# Substitutions in a nanobody designed against Limnobacter 4a-hydroxytetrahydrobiopterin dehydratase

The site on this Limnobacter dehydratase posed a mixed chemical problem: its helices and loops presented alanines and leucines among glutamines and charges of both signs. A binder had to cover the nonpolar surface without stranding the polar groups nearby. All structures and binding changes described here were computed, not measured in the laboratory.

Target sequence: MKTPRPPSDWEGEKCRHITAKDQWSLSEIQAQLALFDGWSVQTSAQEGKALSLWRSWQPGQFGAVKAMVDCTCQLADQEDHHPEVTFSYGAIEVHWSTHSAGGISDNDWICAAKLDRLFKGLNSVET

Starting nanobody: QVQLAETGGGLVQPGGARTLSCAASESIGFIQKMGWYRQAPGKPRELVAEIIGPDYTRYGDSLKGRFTISRDNAANTVNLQMNNLAPEDTALYYCNAFLITRDGTYDYWGQGTQVTVSS

The two are predicted to dock like this:
């Protein structure tokens, strides 16, 4: 049973070993996403299966983007759970997924919540 | 888990300069940012300057140019150089660090160091 939990609950959790039985269903993901502002689920076009949780940020300065990439790498190594990251001069996009689950697991929510805390205040860098 | 040791406060004349320092104790997580906030009597606490990750800096409004934050890699220390100080800069200056661990995320604050600018 997967009851939606606020990001603050997830921030206190540790990434752990995951197997296929730990996979989240799309309906469970949608309910949880209601508490994760700015995050989306990427699904396969053919099957509607969840592929990743993702969010983008647009700090508008490459210095900020570099800091965000560095912090993402440090979080990933700390949790031993690693995302796909795409970035450019003024934008960064991060995708969390769990290969051993075949989709989305608790680890993806943990890292999404921690990343939101890491990036708090960086998405709208004032000039 | 993290202790922040602030130094450098005191009395200074208008137009003067002062450097604040903050050293962070060792921790098992990583420090995502360190910086300085200040609070003057009757005013809210406001950002002065911070370093995010290795070298990305941000400053409070109208403080850029007079204030410079820098990092001493050998001492895990951030320094705030304050120039051309005015009575409006009188405040209690707090060091801040944001720590990420496997068990959670934490803001740490120093006790504050007073800077007083008087003619």
């Amino acid at each position: 049973m997967k009851t939606p939990r606020p990001p603050s609950d997830w921030e206190g959790e540790k990434c752990r070993h995951i197997t296929a039985k730990d996979q989240w269903s799309l309906s469970e993901i949608q309910a949880q996403l209601a508490l994760f502002d700015g995050w989306s689920v990427q699904t396969s076009a053919q099957e509607g299966k969840a592929l990743s949780l993702w969010r983008s940020w647009q700090p508008g300065q490459f210095g900020a983007v570099k800091a965000m990439v560095d912090c993402t790498c440090q979080l990933a190594d700390q949790e031993d759970h690693h995302p796909e990251v795409t970035f450019s001069y003024g934008a960064i996009e991060v995708h969390w997924s769990t290969h051993s689950a075949g989709g989305i697991s608790d680890n993806d929510w943990i890292c999404a919540a921690k990343l939101d805390r890491l990036f708090k205040g960086l998405n709208s860098v004032e000039t | 888990q993290v202790q922040l040791a602030e130094t450098g406060g005191g009395l200074v004349q208008p137009g003067g300069a002062r450097t604040l320092s903050c050293a962070a104790s060792e921790s098992i997580g990583f420090i995502q940012k360190m910086g300085w906030y200040r609070q003057a009597p009757g005013k809210p606490r406001e950002l002065v300057a911070e370093i995010i990750g290795p070298d990305y800096t941000r400053y409070g409004d109208s403080l850029k140019g007079r204030f410079t934050i820098s990092r001493d890699n050998a001492a895990n220390t951030v320094n705030l150089q304050m120039n051309n100080l005015a009575p409006e800069d009188t405040a209690l200056y707090y060091c801040n660090a944001f720590l990420i661990t496997r068990d959670g995320t934490y803001d740490y604050w120093g006790q504050g160091t007073q800077v007083t600018v008087s003619s």

Residues were numbered sequentially along each chain, without an antibody numbering scheme. The nanobody initially engaged the site through all three binding loops, CDR1, CDR2 and CDR3. Each trial introduced substitutions into the current lead, at first the starting design, and was compared with it.

## Trial 1: P54F+Y56S+R58K+I100L

In the P54F+Y56S+R58K+I100L variant, the binder's predicted hold on the target was much weaker. No reliable pose emerged. In CDR2, Pro54 had rested against the target's Asp70, while Tyr56 had covered its Gly63, Ala64 and Ala67 and hydrogen-bonded to Gln61. Serine probably left that patch uncovered, although no substitution was isolated.

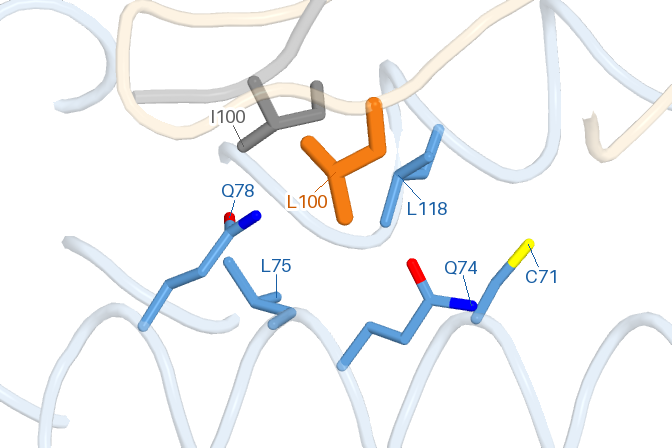
I100L near target Leu75 and Leu118, with the old side chain gray, the new one orange and target residues blue. Dashes in these pictures mark polar contacts in a single prediction; some don't hold up in repeat predictions, and the text doesn't count them.

## Trial 2: G53N+T105W

Variant G53N+T105W behaved in the model as a severely compromised binder. It could not be placed with confidence. Gly53 in CDR2 had grazed the target's Asp70 and Cys71, and Thr105 in CDR3 had lain against its Arg117. Either enlargement may have crowded the interface.

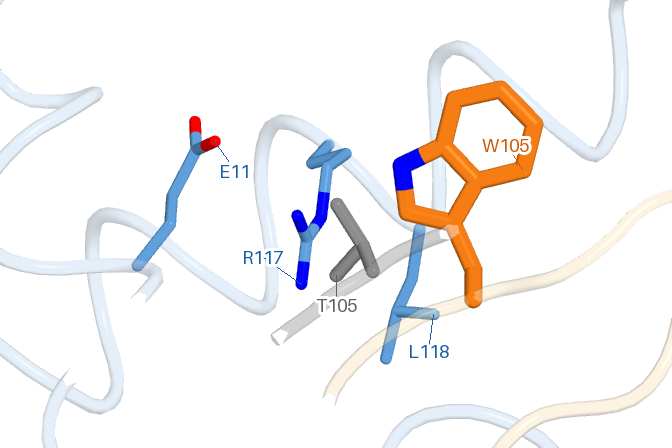
T105W with target Glu11, Arg117 and Leu118.

## Trial 3: Y56V+G104H

With Y56V+G104H, the binder was expected to bind far worse. Its pose was uncertain. Gly104 had made no lasting target contact, but histidine might have restricted CDR3. Valine also lacked the reach and flat face with which Tyr56 had covered the target's Gly63, Ala64 and Ala67.

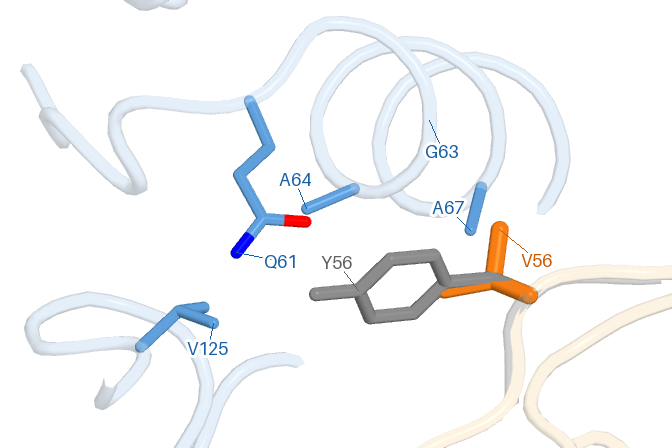
Y56V laid onto the earlier pose, with target Gln61, Gly63, Ala64 and Ala67.

## Trial 4: F30Y+Q32Y+R102F+T105M

On this prediction, F30Y+Q32Y+R102F+T105M would make binding much weaker. In CDR3, Arg102 had formed a salt bridge with the target's Glu79 and a hydrogen bond to its Cys15 backbone. Phenylalanine could supply neither, the pose shifted, and the binder's Asp103 lost its salt bridge to target Lys14. Both new CDR1 tyrosines retained contact and Met105 touched more of the target, evidently without compensating.

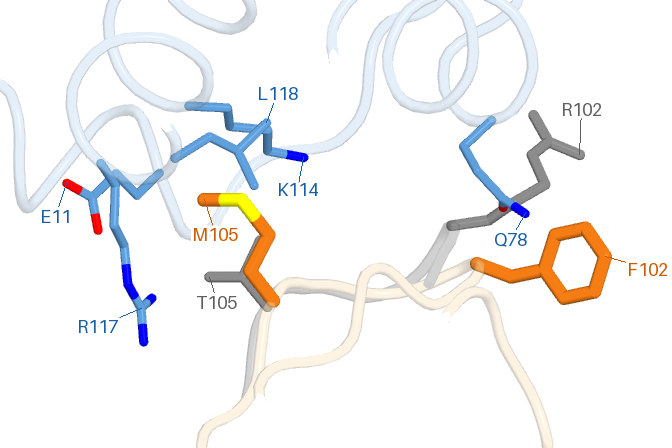
R102F+T105M with target Gln78, Lys114, Arg117 and Leu118, the old binder laid onto the new pose.

## Trial 5: G29S+Y56F+I100V+T105V

In the G29S+Y56F+I100V+T105V variant, the predicted hold on the target was stronger. Ser29 gained a backbone hydrogen bond to the target's Gln74, from which Phe30 drew back. Phe56 covered the same patch as tyrosine without the hydrogen bond to target Gln61, suggesting that the hydroxyl was dispensable.

In CDR3, Val100 met the target's Lys114 and Arg117 as well as Leu118, while Val105 stayed against Arg117. Small nonpolar groups plausibly suited the hydrocarbon stems of those basic residues. All four substitutions were carried forward as the current lead, with their individual contributions unresolved.

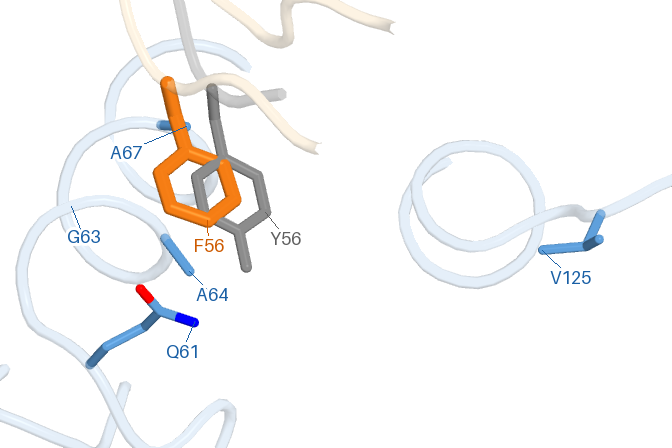
Y56F with target Gln61, Gly63, Ala64 and Ala67.

## Trial 6: F30L+F98D+V100L+V105L

Variant F30L+F98D+V100L+V105L was modelled as a greatly impaired binder. No dependable pose was found. Phe98 in CDR3 had covered the target's Leu118 and Gly121, where a charged aspartate would probably be costly to bury. The longer leucines may also have fitted poorly where the valines had met target Arg117.

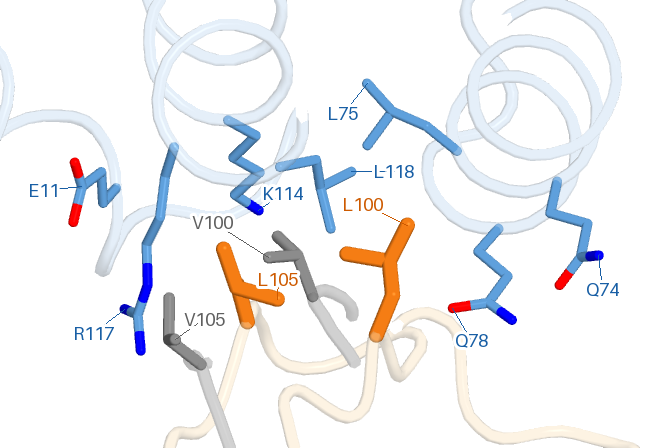
V100L+V105L with target Lys114, Arg117 and Leu118.

## Trial 7: K33N+F98V

With K33N+F98V, the binder was predicted to bind far worse. Lys33 in CDR1 had hydrogen-bonded to the target's Gly121 backbone and lain along Leu122, beside the surface covered by Phe98. In a shifted pose, both shorter replacements made only glancing contacts, suggesting that this end of the target helix demanded reach.

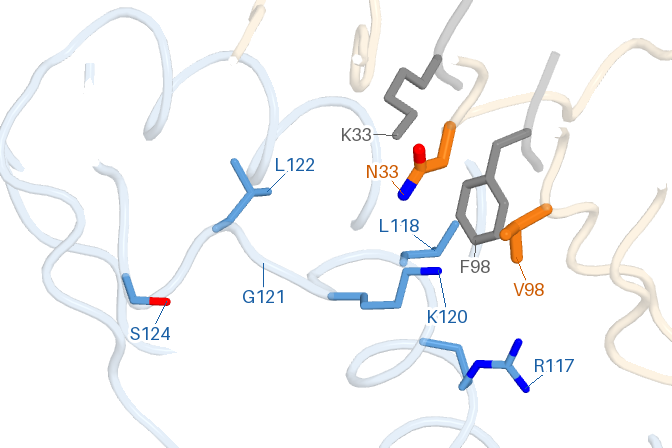
K33N+F98V with target Leu118, Lys120, Gly121 and Leu122.

## Trial 8: P54T+R102K+D103Q+D107S

On this prediction, P54T+R102K+D103Q+D107S would weaken binding greatly. Lys102 kept the positive charge but lost the links to target Glu79 and Cys15, perhaps because it lacked arginine's broad array of hydrogen-bond donors. Neutral Gln103 gave up the salt bridge to target Lys14. New hydrogen bonds from Thr54 and Ser107 to the target's Asp70 and Glu126, respectively, were apparently insufficient.

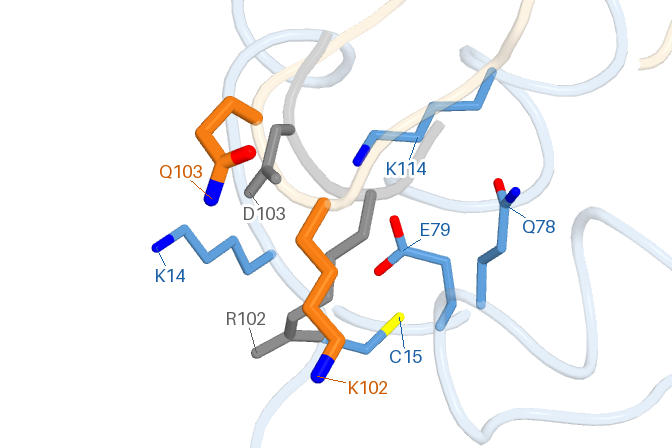
R102K+D103Q with target Lys14, Cys15, Gln78 and Glu79.

## Trial 9: Q32N+T57K

In the Q32N+T57K variant, the predicted hold was essentially unchanged. The shorter Asn32 in CDR1 kept contact with the target's Leu118 but left Cys71, and position 57 stayed clear of the target. The binder's Arg58 replaced Lys33 in bonding to the target's Gly121 backbone, consistent with a roughly even exchange. Neither substitution was retained.

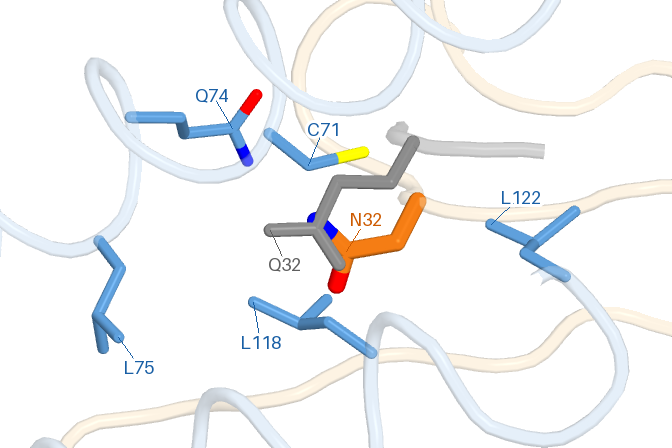
Q32N with target Cys71, Gln74 and Leu118.

## Trial 10: G53A+Y106F

Variant G53A+Y106F behaved computationally as a poorer binder. Ala53 brushed the target's Ala67, Asp70 and Cys71, whereas position 106 had no persistent contact before or after. The contacts offered no clear explanation, although the added methyl may have strained CDR2 or held it off the helix.

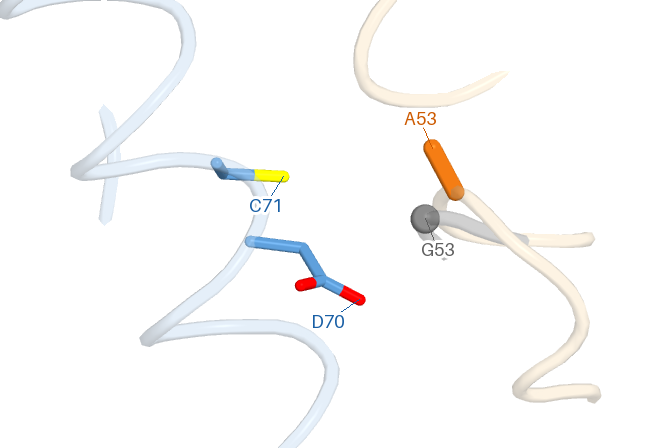
G53A with target Asp70 and Cys71.

## Trial 11: Q32L+P54R+F98Q+R102Y

With Q32L+P54R+F98Q+R102Y, the binder was expected to bind far worse. The model settled on no trustworthy arrangement. Tyrosine could not reproduce the salt bridge from Arg102 to target Glu79, and glutamine put a polar group where Phe98 had covered target Leu118. Either loss could have outweighed any attraction between Arg54 and the target's Asp70.

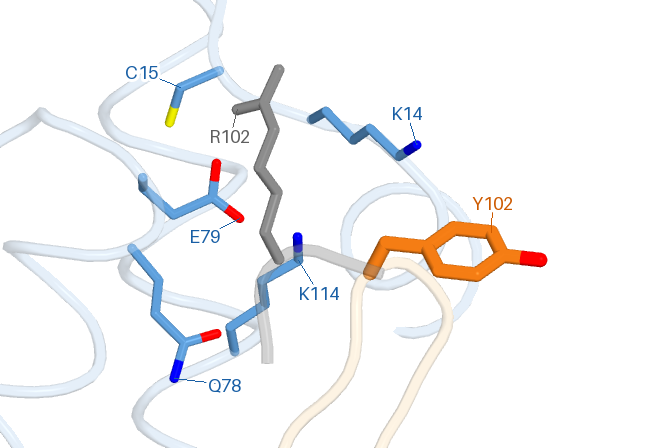
R102Y laid onto the earlier pose, with target Lys14, Cys15, Gln78 and Glu79.

## Trial 12: I52V+G53A

On this prediction, I52V+G53A would make binding weaker. Val52 in CDR2 preserved isoleucine's contacts with the target's Ala67 and Leu122, while Ala53 again only skimmed the helix bearing Asp70. Its recurrence from trial 10 made alanine the likelier liability.

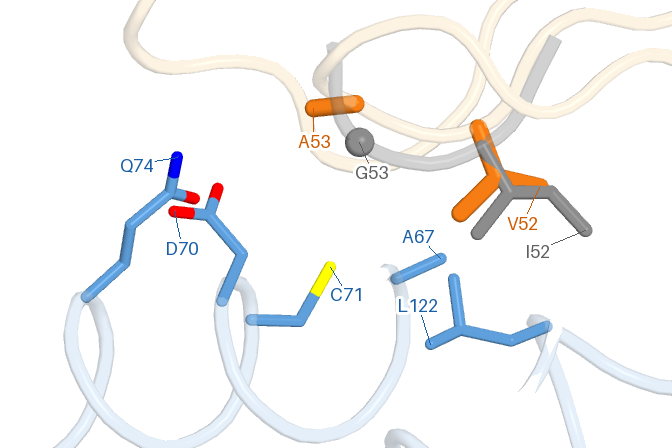
I52V+G53A with target Ala67, Asp70, Cys71 and Leu122.

## Trial 13: Q32N+I52V

In the Q32N+I52V variant, the predicted hold was stronger. Asn32 lay against the target's Cys71 and Leu118, and Val52 against its Ala67 and Leu122, just as their larger predecessors had. Framework residue Tyr37 gained contact with target Val125, Phe30 took over the backbone bond to target Gln74 from Ser29, and Val100 withdrew from target Lys114 and Arg117.

Trimming both side chains may have let the binder seat more comfortably. Neither had been part of an improvement with its earlier partner, so the gain could not be assigned to one alone. The pair was carried into the current lead.

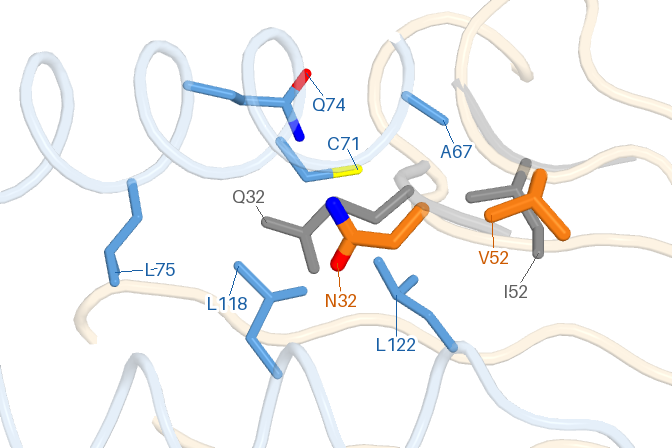
Q32N+I52V with target Ala67, Cys71, Leu118 and Leu122.

## Trial 14: N32M+V52Y+G53W+F98K

Variant N32M+V52Y+G53W+F98K was modelled as a badly compromised binder. Its placement remained unresolved. Three larger side chains faced the target surface around Ala67 and Cys71, probably overfilling it, while lysine brought a charge to where Phe98 had covered target Leu118.

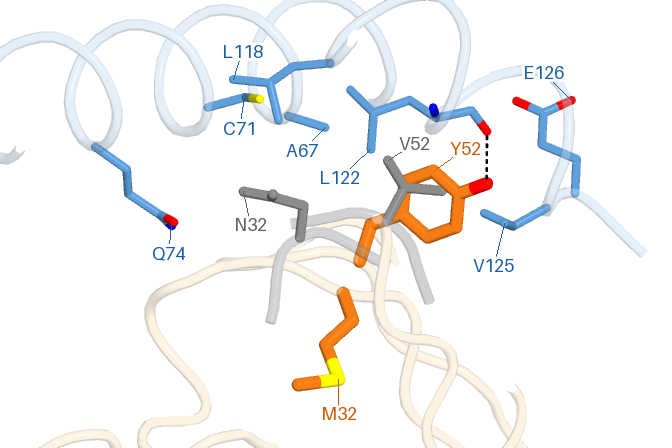
N32M+V52Y with target Ala67, Cys71, Leu118 and Leu122.

## Trial 15: N32D+K33A

With N32D+K33A, the binder was predicted to bind far worse. Ala33 lost lysine's hydrogen bonds to the target's Gly121 and Asn123 backbone and its contact with Leu122. Asp32 left target Leu118, and the pose moved. The changes probably removed an anchor while placing a charge beside nonpolar surface.

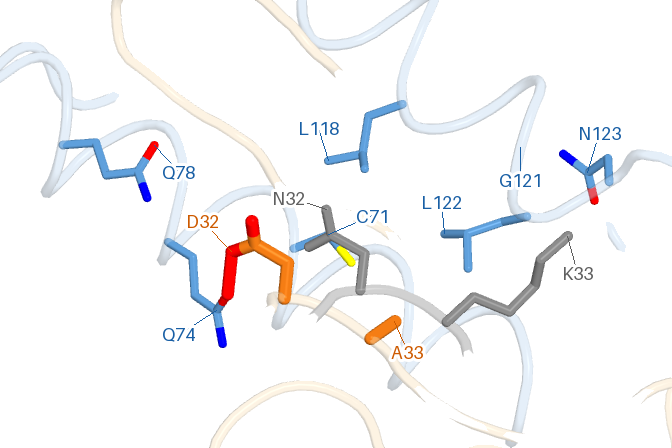
N32D+K33A with target Cys71, Leu118, Gly121, Leu122 and Asn123.

## Trial 16: K33R+F98I+R102K+V105I

On this prediction, K33R+F98I+R102K+V105I would make binding much weaker. In an altered pose, Arg33 bonded to the target backbone at Leu118 and Lys120 instead of Gly121 and Asn123. Ile98 scarcely reached target Leu118, and Lys102 again missed target Glu79, although Ile105 broadened its contacts. Conserving charge or hydrophobicity seemed inadequate when shape changed.

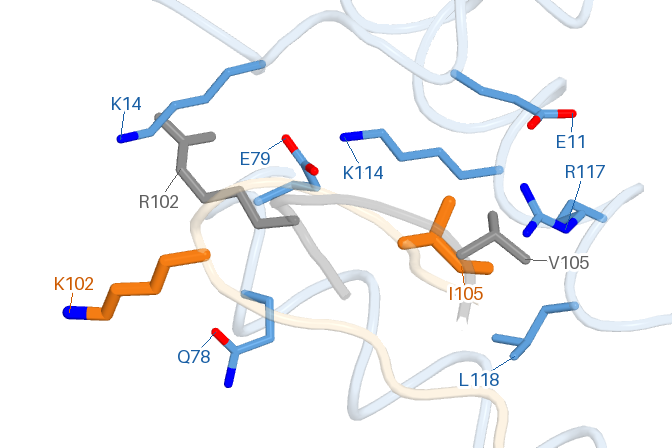
R102K+V105I with target Gln78, Glu79, Lys114 and Arg117.

## Trial 17: S29D+G53A+V100L+T101V

In the S29D+G53A+V100L+T101V variant, the predicted hold was much weaker. No credible pose was obtained. Ser29 and Thr101 had touched the target only lightly, whereas Val100 had rested on its Leu118. Both Ala53 and Leu100 had appeared in earlier unfavorable variants, suggesting poor fit without establishing the cause.

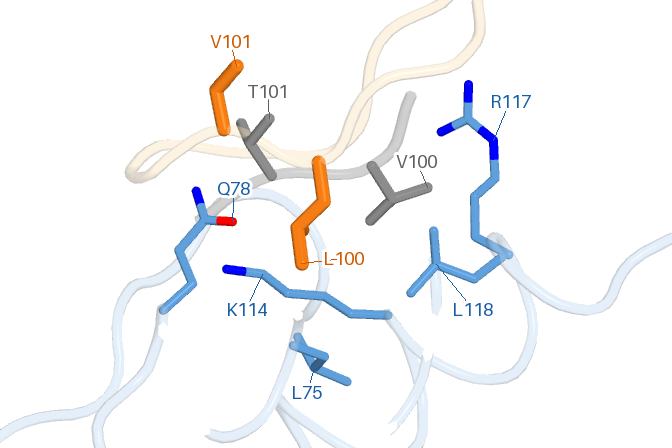
V100L+T101V with target Gln78, Lys114 and Leu118.

## Trial 18: F56Y+R58T

Variant F56Y+R58T behaved in the model as a weaker binder. Tyr56 restored the hydrogen bond to target Gln61, but Thr58 lost arginine's bonds to the target's Ser124 and Leu122 backbone. The pose shifted, and Lys33 left target Gly121 and Leu122. Shortening residue 58 was a plausible cause, although it was not tested alone.

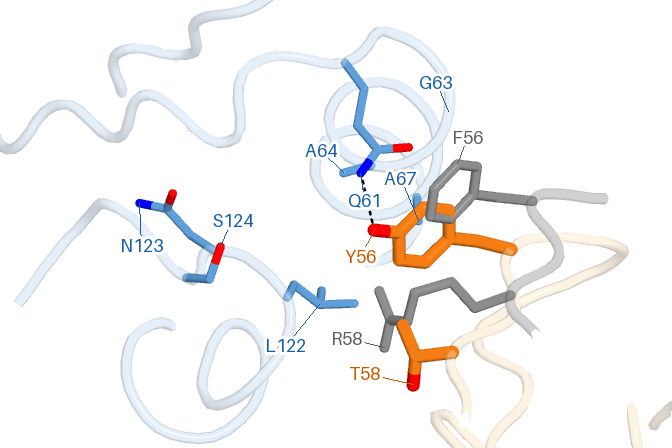
F56Y+R58T with target Gln61, Leu122, Asn123 and Ser124.

## What the predictions favored at this site

The best design came from trial 13 and carried G29S+Q32N+I52V+Y56F+I100V+T105V. It was predicted to bind far better than the starting nanobody, with a confidently modelled interface.

Final sequence: QVQLAETGGGLVQPGGARTLSCAASESISFINKMGWYRQAPGKPRELVAEIVGPDFTRYGDSLKGRFTISRDNAANTVNLQMNNLAPEDTALYYCNAFLVTRDGVYDYWGQGTQVTVSS

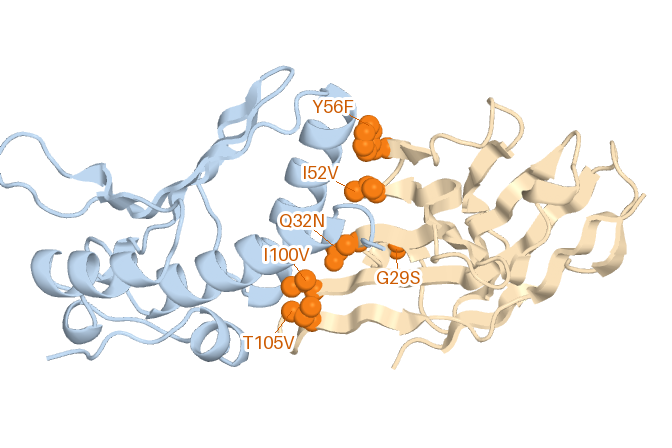
The final complex, with the target pale blue, the binder pale orange and side chains that differ from the start as orange spheres.

Over the target's helices, the predictions favored compact, uncharged binder residues: Asn32 against Cys71 and Leu118, Val52 against Ala67 and Leu122, Pro54 against Asp70, Val100 against Leu118 and Val105 against Arg117. Glycine was preferred at position 53. Aromatic rings suited two positions, with Phe56 over the target's Gly63 and Ala64, and Phe98 over its Leu118 and Gly121.

Charged binder residues were favored where they reached specific polar partners. Arg102 engaged the target's Glu79 and Cys15 backbone, and Asp103 paired with its Lys14. Lys33 and Arg58 bonded to the target segment from Gly121 to Ser124, while framework residues Tyr37 and Trp109 covered its Val125.

The predictions argued against replacing Lys33, Phe98 or Arg102, even conservatively, and against any side chain at binder position 53, a small residue at 56, leucine at 100 or aspartate at 32. Because every trial combined substitutions, these preferences remained inferences, best supported where they recurred.